Q: What are the two sequences?

A: The target, from Enterobacterales, is a type VI secretion system ImpA family N-terminal domain-containing protein, or possibly one domain of it: MHDEQILQVRTGGDPRSLPQFTALRDEMNKLTHPACPDIDWKQAEKLSLSLFEINGVELQTGAWYTLARSHLAQVSGLNEGLAILAAVLSYQWAQFWPQPVHARAEILSGLFQRV

The starting binder is a nanobody, numbered sequentially along its chain: QVQLQESGGGLVQAGGSLRLSCAASGGTSRLLNMAWFRQAPGKAREFAAGIGVTTKATDYEDSVKGRFTISRDNAKNTMYLQMNSLKPEDTAVYYCAARGILNFGGPHSEESYDYWGKGTQVTVSS

A model of the two together, with the target as the first chain:
């Protein structure tokens, strides 16, 4: 009975159908925009927290949350975000989105290049 | 650590109303959601209502939907449960609970909640 078993620790599923994820991704696309537009880190934080509430924590939103927190609260924010990522990666590694190893590696590499 | 303190419980006649409050203090900045659970005599503790800290999205157990309203005052860091049209089956100890951002469990399971109040008794007489 797969559908009725609530995971004791829920890692988020695929967030791509959620408008909050679209909005967050659009904001984070500014990181590679040649015009270097200003990023609204408070909005990125808020969208990330909203996704955690309605979808659960998954690796991409967790990484974007970590980046936003590092910009808003420097080392203290980075430590908070890294703790969330460590928990996701330590618990139910096989379950969280995205599943492909290369996608996970790209997310983590992108985060560490920017913190 | 987050500390939760319930108040507002008591004895009320069937059809009556009560408003429960839960004040949160200490280390509260990274909560994901808060909820009310209740435990009737001889029964397991069960989810009654929940509210997201950021989105304010609400969720209700079917037996209380339409009668109970959960809300949160961010400035006071206080969650409320307005209970209307109370029935004797609503008699229970009501617990305030909060889920931290590091707890990945589902919002209806008590195992997903890191912080708990001591509970407040609600008794609905017929």
């Amino acid at each position: 009975m797969h559908d009725e078993q609530i995971l004791q620790v829920r890692t988020g599923g695929d967030p791509r159908s959620l408008p909050q994820f679209t909005a967050l991704r659009d904001e984070m696309n500014k990181l590679t925009h040649p015009a270097c537009p200003d990023i609204d880190w408070k909005q990125a934080e808020k969208l990330s927290l909203s996704l955690f509430e309605i979808n659960g924590v998954e690796l991409q939103t967790g990484a974007w949350y970590t980046l936003a927190r590092s910009h808003l609260a420097q080392v203290s924010g980075l430590n908070e975000g890294l703790a969330i990522l460590a928990a996701v990666l330590s618990y139910q590694w096989a379950q969280f989105w995205p599943q492909p190893v290369h996608a996970r590696a790209e997310i983590l590499s992108g985060l560490f290049q920017r913190v | 650590q987050v500390q939760l303190q319930e108040s507002g419980g008591g004895l009320v006649q069937a059809g009556g109303s009560l408003r429960l409050s839960c004040a949160a203090s200490g280390g509260t900045s990274r909560l994901l959601n808060m909820a009310w659970f209740r435990q009737a005599p001889g029964k397991a503790r069960e989810f009654a209502a929940g509210i997201g800290v950021t989105t304010k999205a609400t969720d209700y157990e079917d037996s209380v939907k339409g009668r109970f309203t959960i809300s949160r005052d961010n400035a006071k860091n206080t969650m409320y449960l307005q209970m209307n049209s109370l029935k004797p089956e609503d008699t229970a100890v009501y617990y305030c609970a909060a889920r931290g951002i590091l707890n990945f469990g589902g919002p209806h399971s008590e195992e997903s909640y890191d912080y708990w109040g001591k509970g407040t008794q609600v008794t609905v007489s017929s």

Q: Where does it sit?

A: Mainly on target helices bearing hydrophobic Leu49, Phe52, Tyr65 and Ile84 and acidic Glu45, Glu53 and Glu80, with CDR3 reaching a loop around the target's Arg10. All structures and changes in binding described here are computed, not measured.

Q: Binder Val53, in CDR2, hydrogen-bonds through its backbone to the target's Glu53. What does Val53Phe do?

A: It is predicted to diminish binding, and the mutant has no reliable pose. The ring may be too bulky for CDR2 to sit so close.

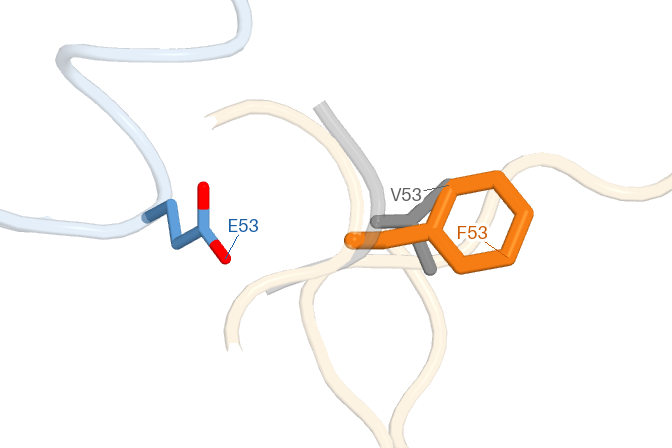
Val53Phe beside target Glu53, with the old side chain gray, the new one orange and target residues blue. In every panel, a dashed line is a polar contact in that particular model; the description keeps to bonds found in a majority of the models.

Q: Ala57, also in CDR2, has no lasting contact with the target. What about Ala57Arg?

A: Computed binding goes up, making this the current lead. Arginine packs against the target's Ile54, although binder Ile101 leaves target Tyr65. The long side chain probably reaches surface that alanine cannot.

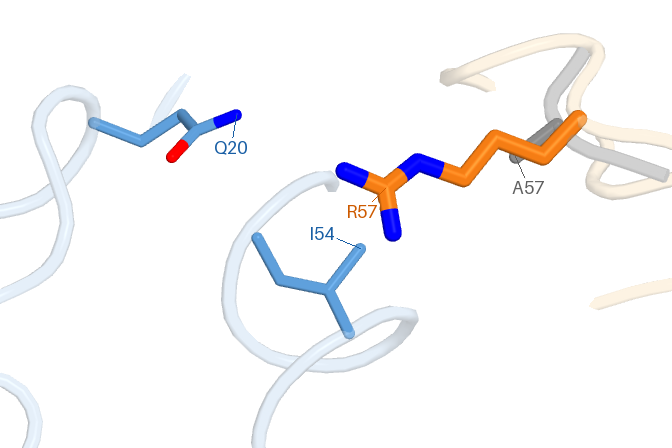
Ala57Arg with target Gln20 and Ile54.

Q: Asn103 in CDR3 makes no consistent contact either. How does Asn103Gln fare?

A: Computed binding goes down. Glutamine only grazes the target's Gln8, Val9 and Arg10, and the pose shifts. Binder Thr54 and Ile101 gain packing, but Thr54 loses its backbone hydrogen bond to target Glu53. The extra length may displace the binder while gripping little.

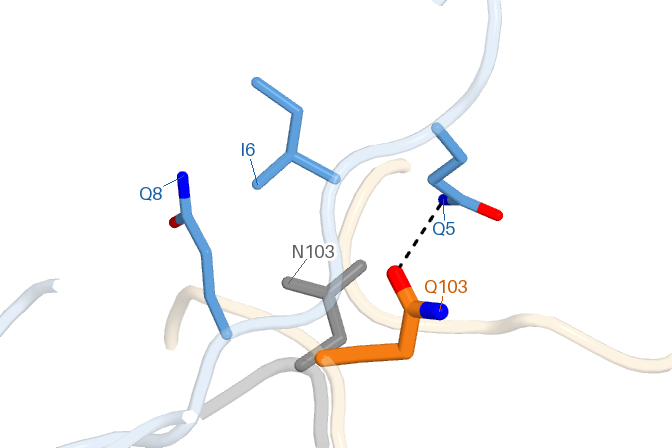
Asn103Gln with target Gln5, Ile6 and Gln8.

Q: Arg30 in CDR1 packs and forms a salt bridge with the target's Glu80, close to its like-charged Arg69. Tyr113 in CDR3 has no stable contact. What of Arg30Phe with Tyr113Trp?

A: The pair is predicted to diminish binding. Phenylalanine still packs on Glu80 but cannot pair with its charge, and tryptophan finds no partner. The lost salt bridge is a plausible cause, though neither mutation is tested alone.

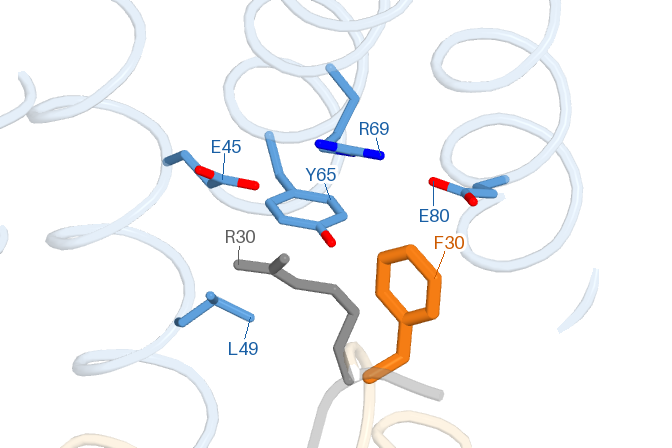
Arg30Phe with target Glu45, Leu49, Tyr65, Arg69 and Glu80.

Q: In CDR3, Leu102 rests on the target's Ile84, and Phe104 on its Arg10 and Val57. What happens with Leu102Asp and Phe104Met?

A: Computed binding goes down sharply, and no dependable pose emerges. Placing a carboxylate against hydrophobic Ile84 is probably costly, but the methionine may contribute too.

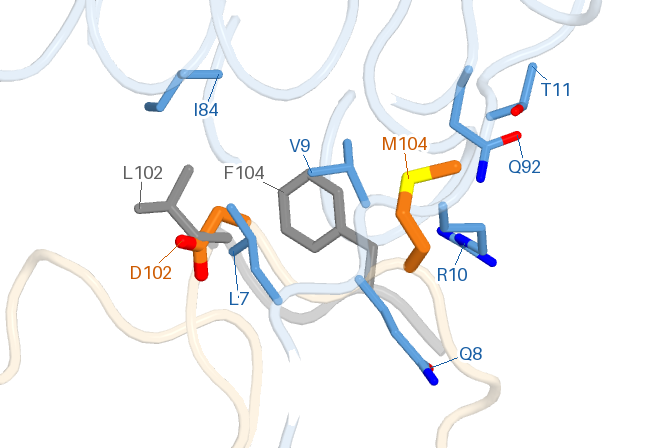
Leu102Asp and Phe104Met laid onto the earlier pose, with target residues including Arg10 and Ile84.

Q: Asp114 in CDR3 has no steady partner on the target. And Asp114Ala?

A: This is predicted to boost binding and becomes the current lead. The pose shifts, yet alanine makes no steady contact either, so the contacts do not explain the gain.

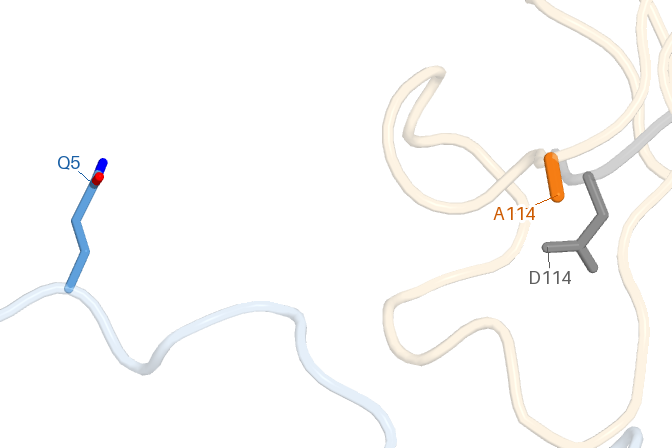
Asp114Ala with target Gln5.

Q: Binder Phe104 now lies against the target's Tyr91, while Ser112 in CDR3 has no regular contact. What do Phe104Val and Ser112Gly do?

A: Computed binding goes up, and both are carried forward. Valine packs on target Gln8 and Tyr91, while glycine stays unengaged. Binder Asn103 gains a backbone-to-backbone hydrogen bond with target Arg10, which binder Arg99 now approaches. Binder Leu32 and Thr54 lose some helix contacts. A smaller residue at 104 may let the backbones meet, though the credit belongs to the pair.

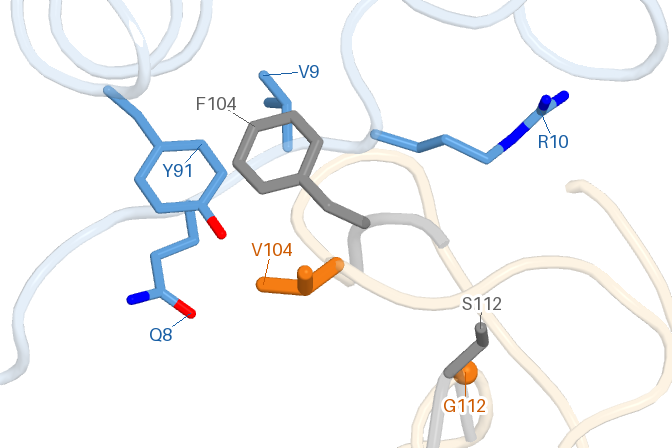
Phe104Val and Ser112Gly with target Gln8, Val9, Arg10 and Tyr91.

Q: Asn33 in CDR1 brushes the target's Glu53, and binder Leu102 still packs on its Ile84. How about Asn33Ala with Leu102Thr?

A: Together they are predicted to diminish binding. Alanine loses touch, and threonine packs on target Leu7 instead. Binder Leu32 and Val104 gain packing, but backbone hydrogen bonds from binder Thr55 to Glu53 and from Asn103 to Arg10 disappear. Those losses may outweigh the gains, with either mutation possibly responsible.

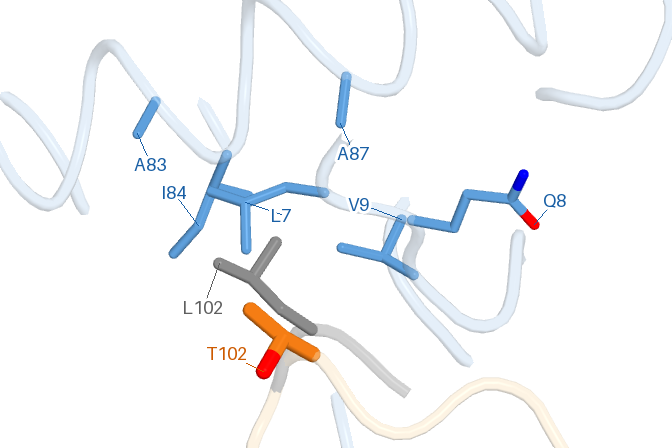
Leu102Thr with target residues including Leu7, Ala83, Ile84 and Ala87.

Q: Leu32 in CDR1 sits against the target's Phe52, and Gly106 in CDR3 skims its Arg10. What follows from Leu32Ala and Gly106Glu?

A: Computed binding goes down steeply, with no trustworthy pose. Alanine probably leaves Phe52 poorly covered, and glutamate may crowd or stiffen CDR3. The two effects cannot be separated.

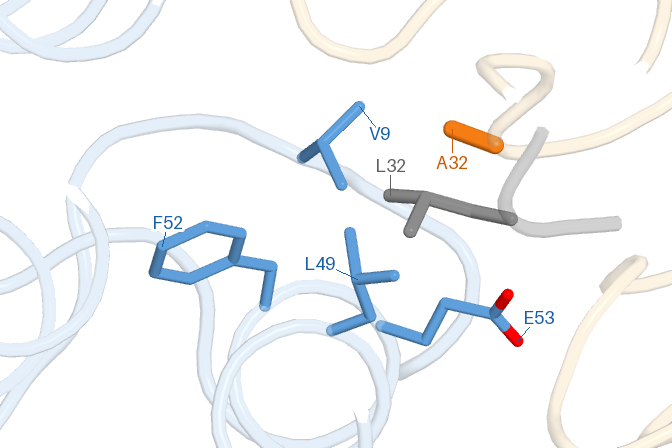
Leu32Ala with target Val9, Leu49, Phe52 and Glu53.

Q: Thr55 in CDR2 packs on the target's Ser50, Glu53 and Ile54, and hydrogen-bonds to Glu53 through side chain and backbone. Binder Asn103 has its backbone bond to Arg10. What about Thr55Ser with Asn103Gly?

A: The mutant is predicted to boost binding and takes over as the current lead. Serine keeps only a hydrogen bond to Glu53, while glycine pairs with the backbone of both Gln8 and Arg10 on the target. Binder Asn33 now hydrogen-bonds to Glu53, and Leu32 adds packing on target Leu49 and Glu53. Trimming both side chains may allow a closer fit.

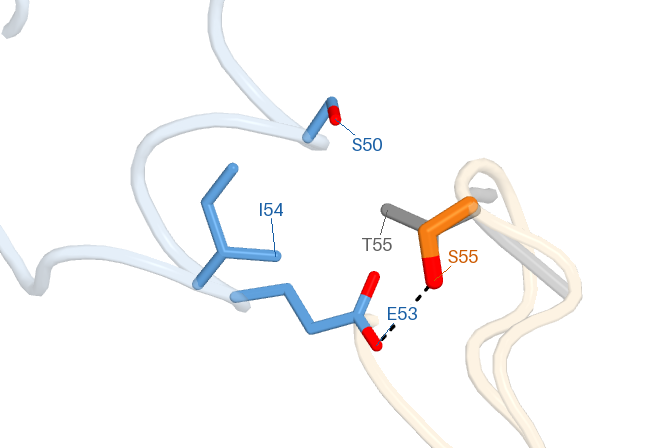
Thr55Ser with target Ser50, Glu53 and Ile54.

Q: With binder Gly103 bonded to the backbone of Gln8 and Arg10, what does Gly103Leu do?

A: Computed binding goes down a long way. Leucine retains the bond to Gln8 but loses that to Arg10. A bulky side chain probably hinders the close approach that backbone pairing needs.

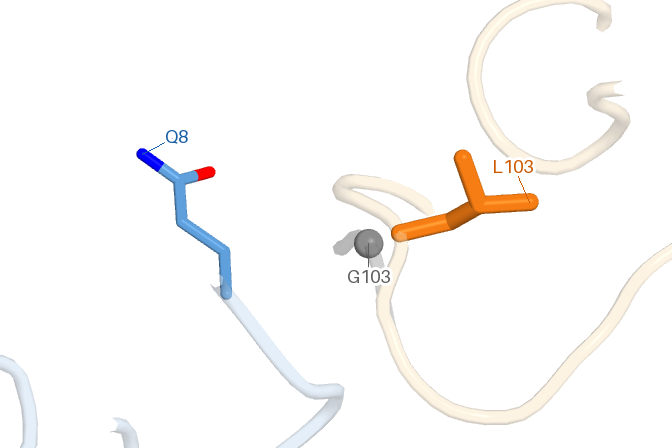
Gly103Leu with target Gln8.

Q: Ser29 in CDR1 lightly touches the target's Leu49. How does Ser29Ile fare?

A: It is predicted to diminish binding greatly. Isoleucine finds no steady contact, and the pose shifts. Binder Arg30 gains a salt bridge to target Glu45, and binder Leu31 packs on target Tyr65 and Glu80. However, Arg30 stops packing on Glu80, and Leu32 leaves Leu49 and Phe52. The branched side chain seems to rearrange CDR1 at the expense of its hydrophobic anchor.

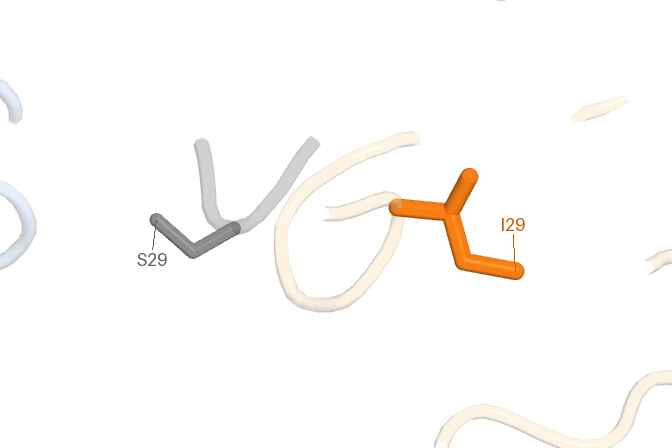
Ser29Ile, with the old binder laid onto the new pose and no target residue near enough to draw.

Q: Binder Arg57 lies on the target's Ile54, and binder Val104 on its Gln8. What of Arg57Lys with Val104Phe?

A: Computed binding goes down markedly. Lysine keeps the charge but loses the contact, while phenylalanine moves onto target Gln5, Ile6 and Leu7. Binder Gly103 loses its bond to Arg10, and Asn33 its bond to Glu53. The ring may pull CDR3 out of register, though the lost Ile54 packing could matter too.

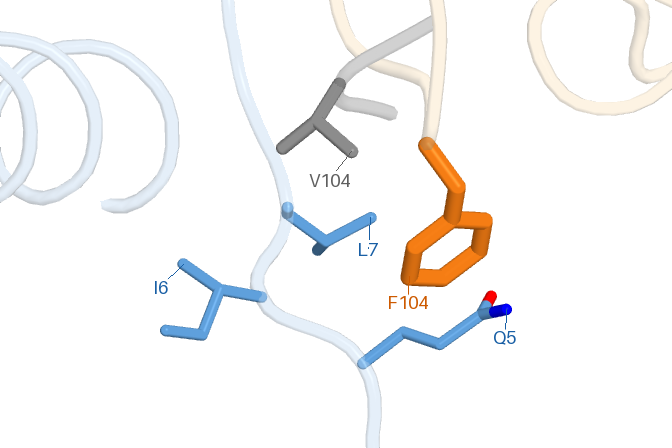
Val104Phe with target Gln5, Ile6 and Leu7, the old binder laid onto the new pose.

Q: Binder Leu32 covers the target's Leu49, Phe52 and Glu53. What happens with Leu32His?

A: It is predicted to diminish binding severely. Histidine keeps Phe52 and Glu53 but misses Leu49, and binder Asn33 comes off Glu53. Binder Arg30 trades its packing on Glu80 for polar contacts with target Glu45 and Tyr65. A flat, polar ring probably suits this hydrophobic patch less well than leucine.

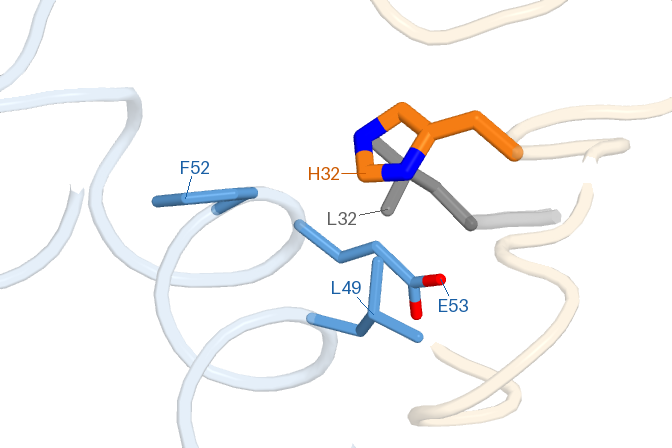
Leu32His with target Leu49, Phe52 and Glu53.

Q: In CDR3, Gly103 pairs with the target's Gln8 and Arg10, and Gly105 just reaches Arg10. What do Gly103Glu and Gly105Ser do?

A: Computed binding goes down heavily. Glutamate keeps only the backbone bond to Gln8 and forms no salt bridge with Arg10, while serine has no lasting contact. Binder Val104 slides from Gln8 to Gln5. The lost backbone bond echoes Gly103Leu, suggesting bulk at 103 again, although serine may share the blame.

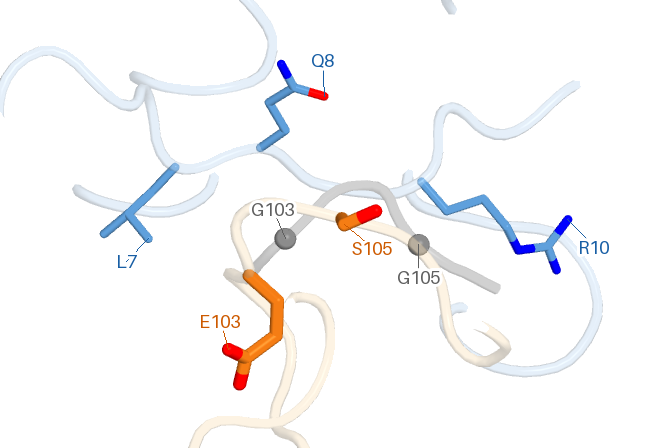
Gly103Glu and Gly105Ser with target Leu7, Gln8 and Arg10.

Q: Arg99 in CDR3 sits near the target's Arg10, positive beside positive. What about Arg99Asp?

A: The reversal is predicted to diminish binding drastically, leaving no credible pose. Charge pairing with Arg10 would suggest the opposite, so that contact does not explain it. Arg99 may support the shape of CDR3, or aspartate may be repelled by the target's Glu53.

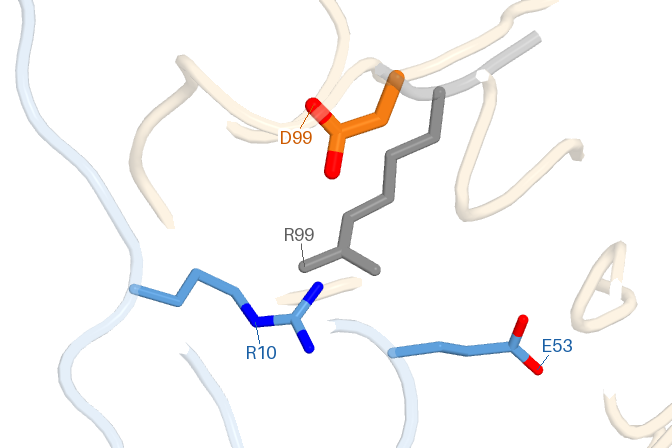
Arg99Asp with target Arg10 and Glu53.

Q: Binder Leu32 packs on the target's Leu49, Phe52 and Glu53. How does Leu32Ile fare?

A: Computed binding goes down, though less than with histidine. Isoleucine touches the same residues, so the contacts offer no explanation. Branching nearer the backbone may make for a poorer fit.

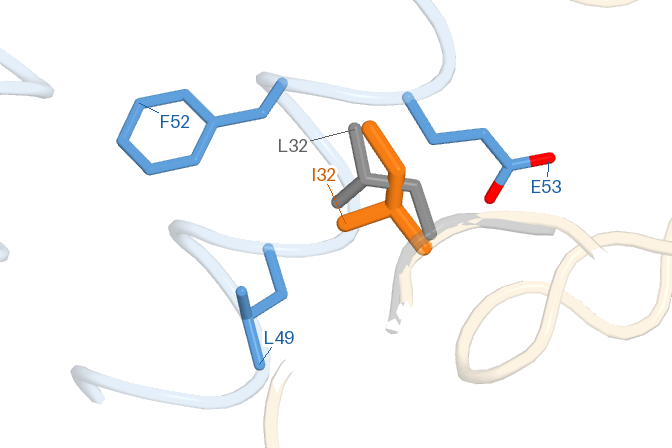
Leu32Ile with target Leu49, Phe52 and Glu53.

Q: Which design is best overall?

A: The one carrying Thr55Ser, Ala57Arg, Asn103Gly, Phe104Val, Ser112Gly and Asp114Ala. Its modelled interface is confident, and it is predicted to bind far better than the starting nanobody: QVQLQESGGGLVQAGGSLRLSCAASGGTSRLLNMAWFRQAPGKAREFAAGIGVTSKRTDYEDSVKGRFTISRDNAKNTMYLQMNSLKPEDTAVYYCAARGILGVGGPHSEEGYAYWGKGTQVTVSS

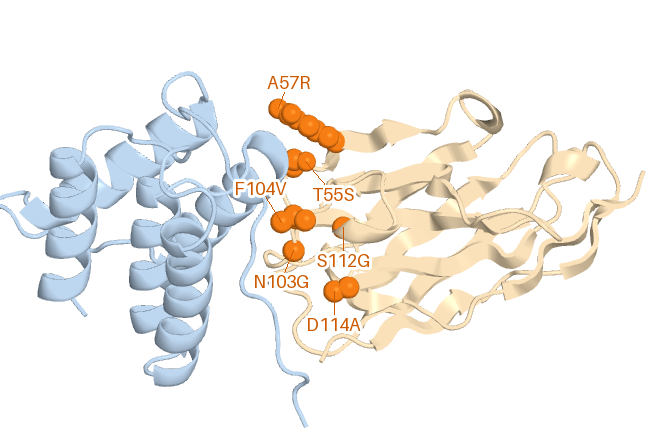
The final complex, with the target pale blue, the binder pale orange and side chains that differ from the start as orange spheres.

Q: What does this target want from a binder?

A: The predictions favor hydrophobic cover for the target's Leu49 and Phe52, supplied by binder Leu32 and by Ile101, which also reaches Tyr65 and Ile84. Around that patch, they favor binder Arg30 pairing with target Glu80, small polar Asn33 and Ser55 hydrogen-bonding to target Glu53, and Arg57 reaching target Ile54. At the target's Gln8 to Arg10 loop, they favor backbone pairing through a glycine at binder 103, with a compact valine beside it, although both arrive alongside other mutations.

On the binder, the predictions also favor keeping Arg99 despite its like-charged neighbor, and alanine over aspartate at 114. They count against bulky side chains at 29, 53 and 103, and against replacing Leu32, even with its isomer. With less certainty, since these mutations come in pairs, they discourage polar residues at 102 and the loss of the glycines at 105 and 106.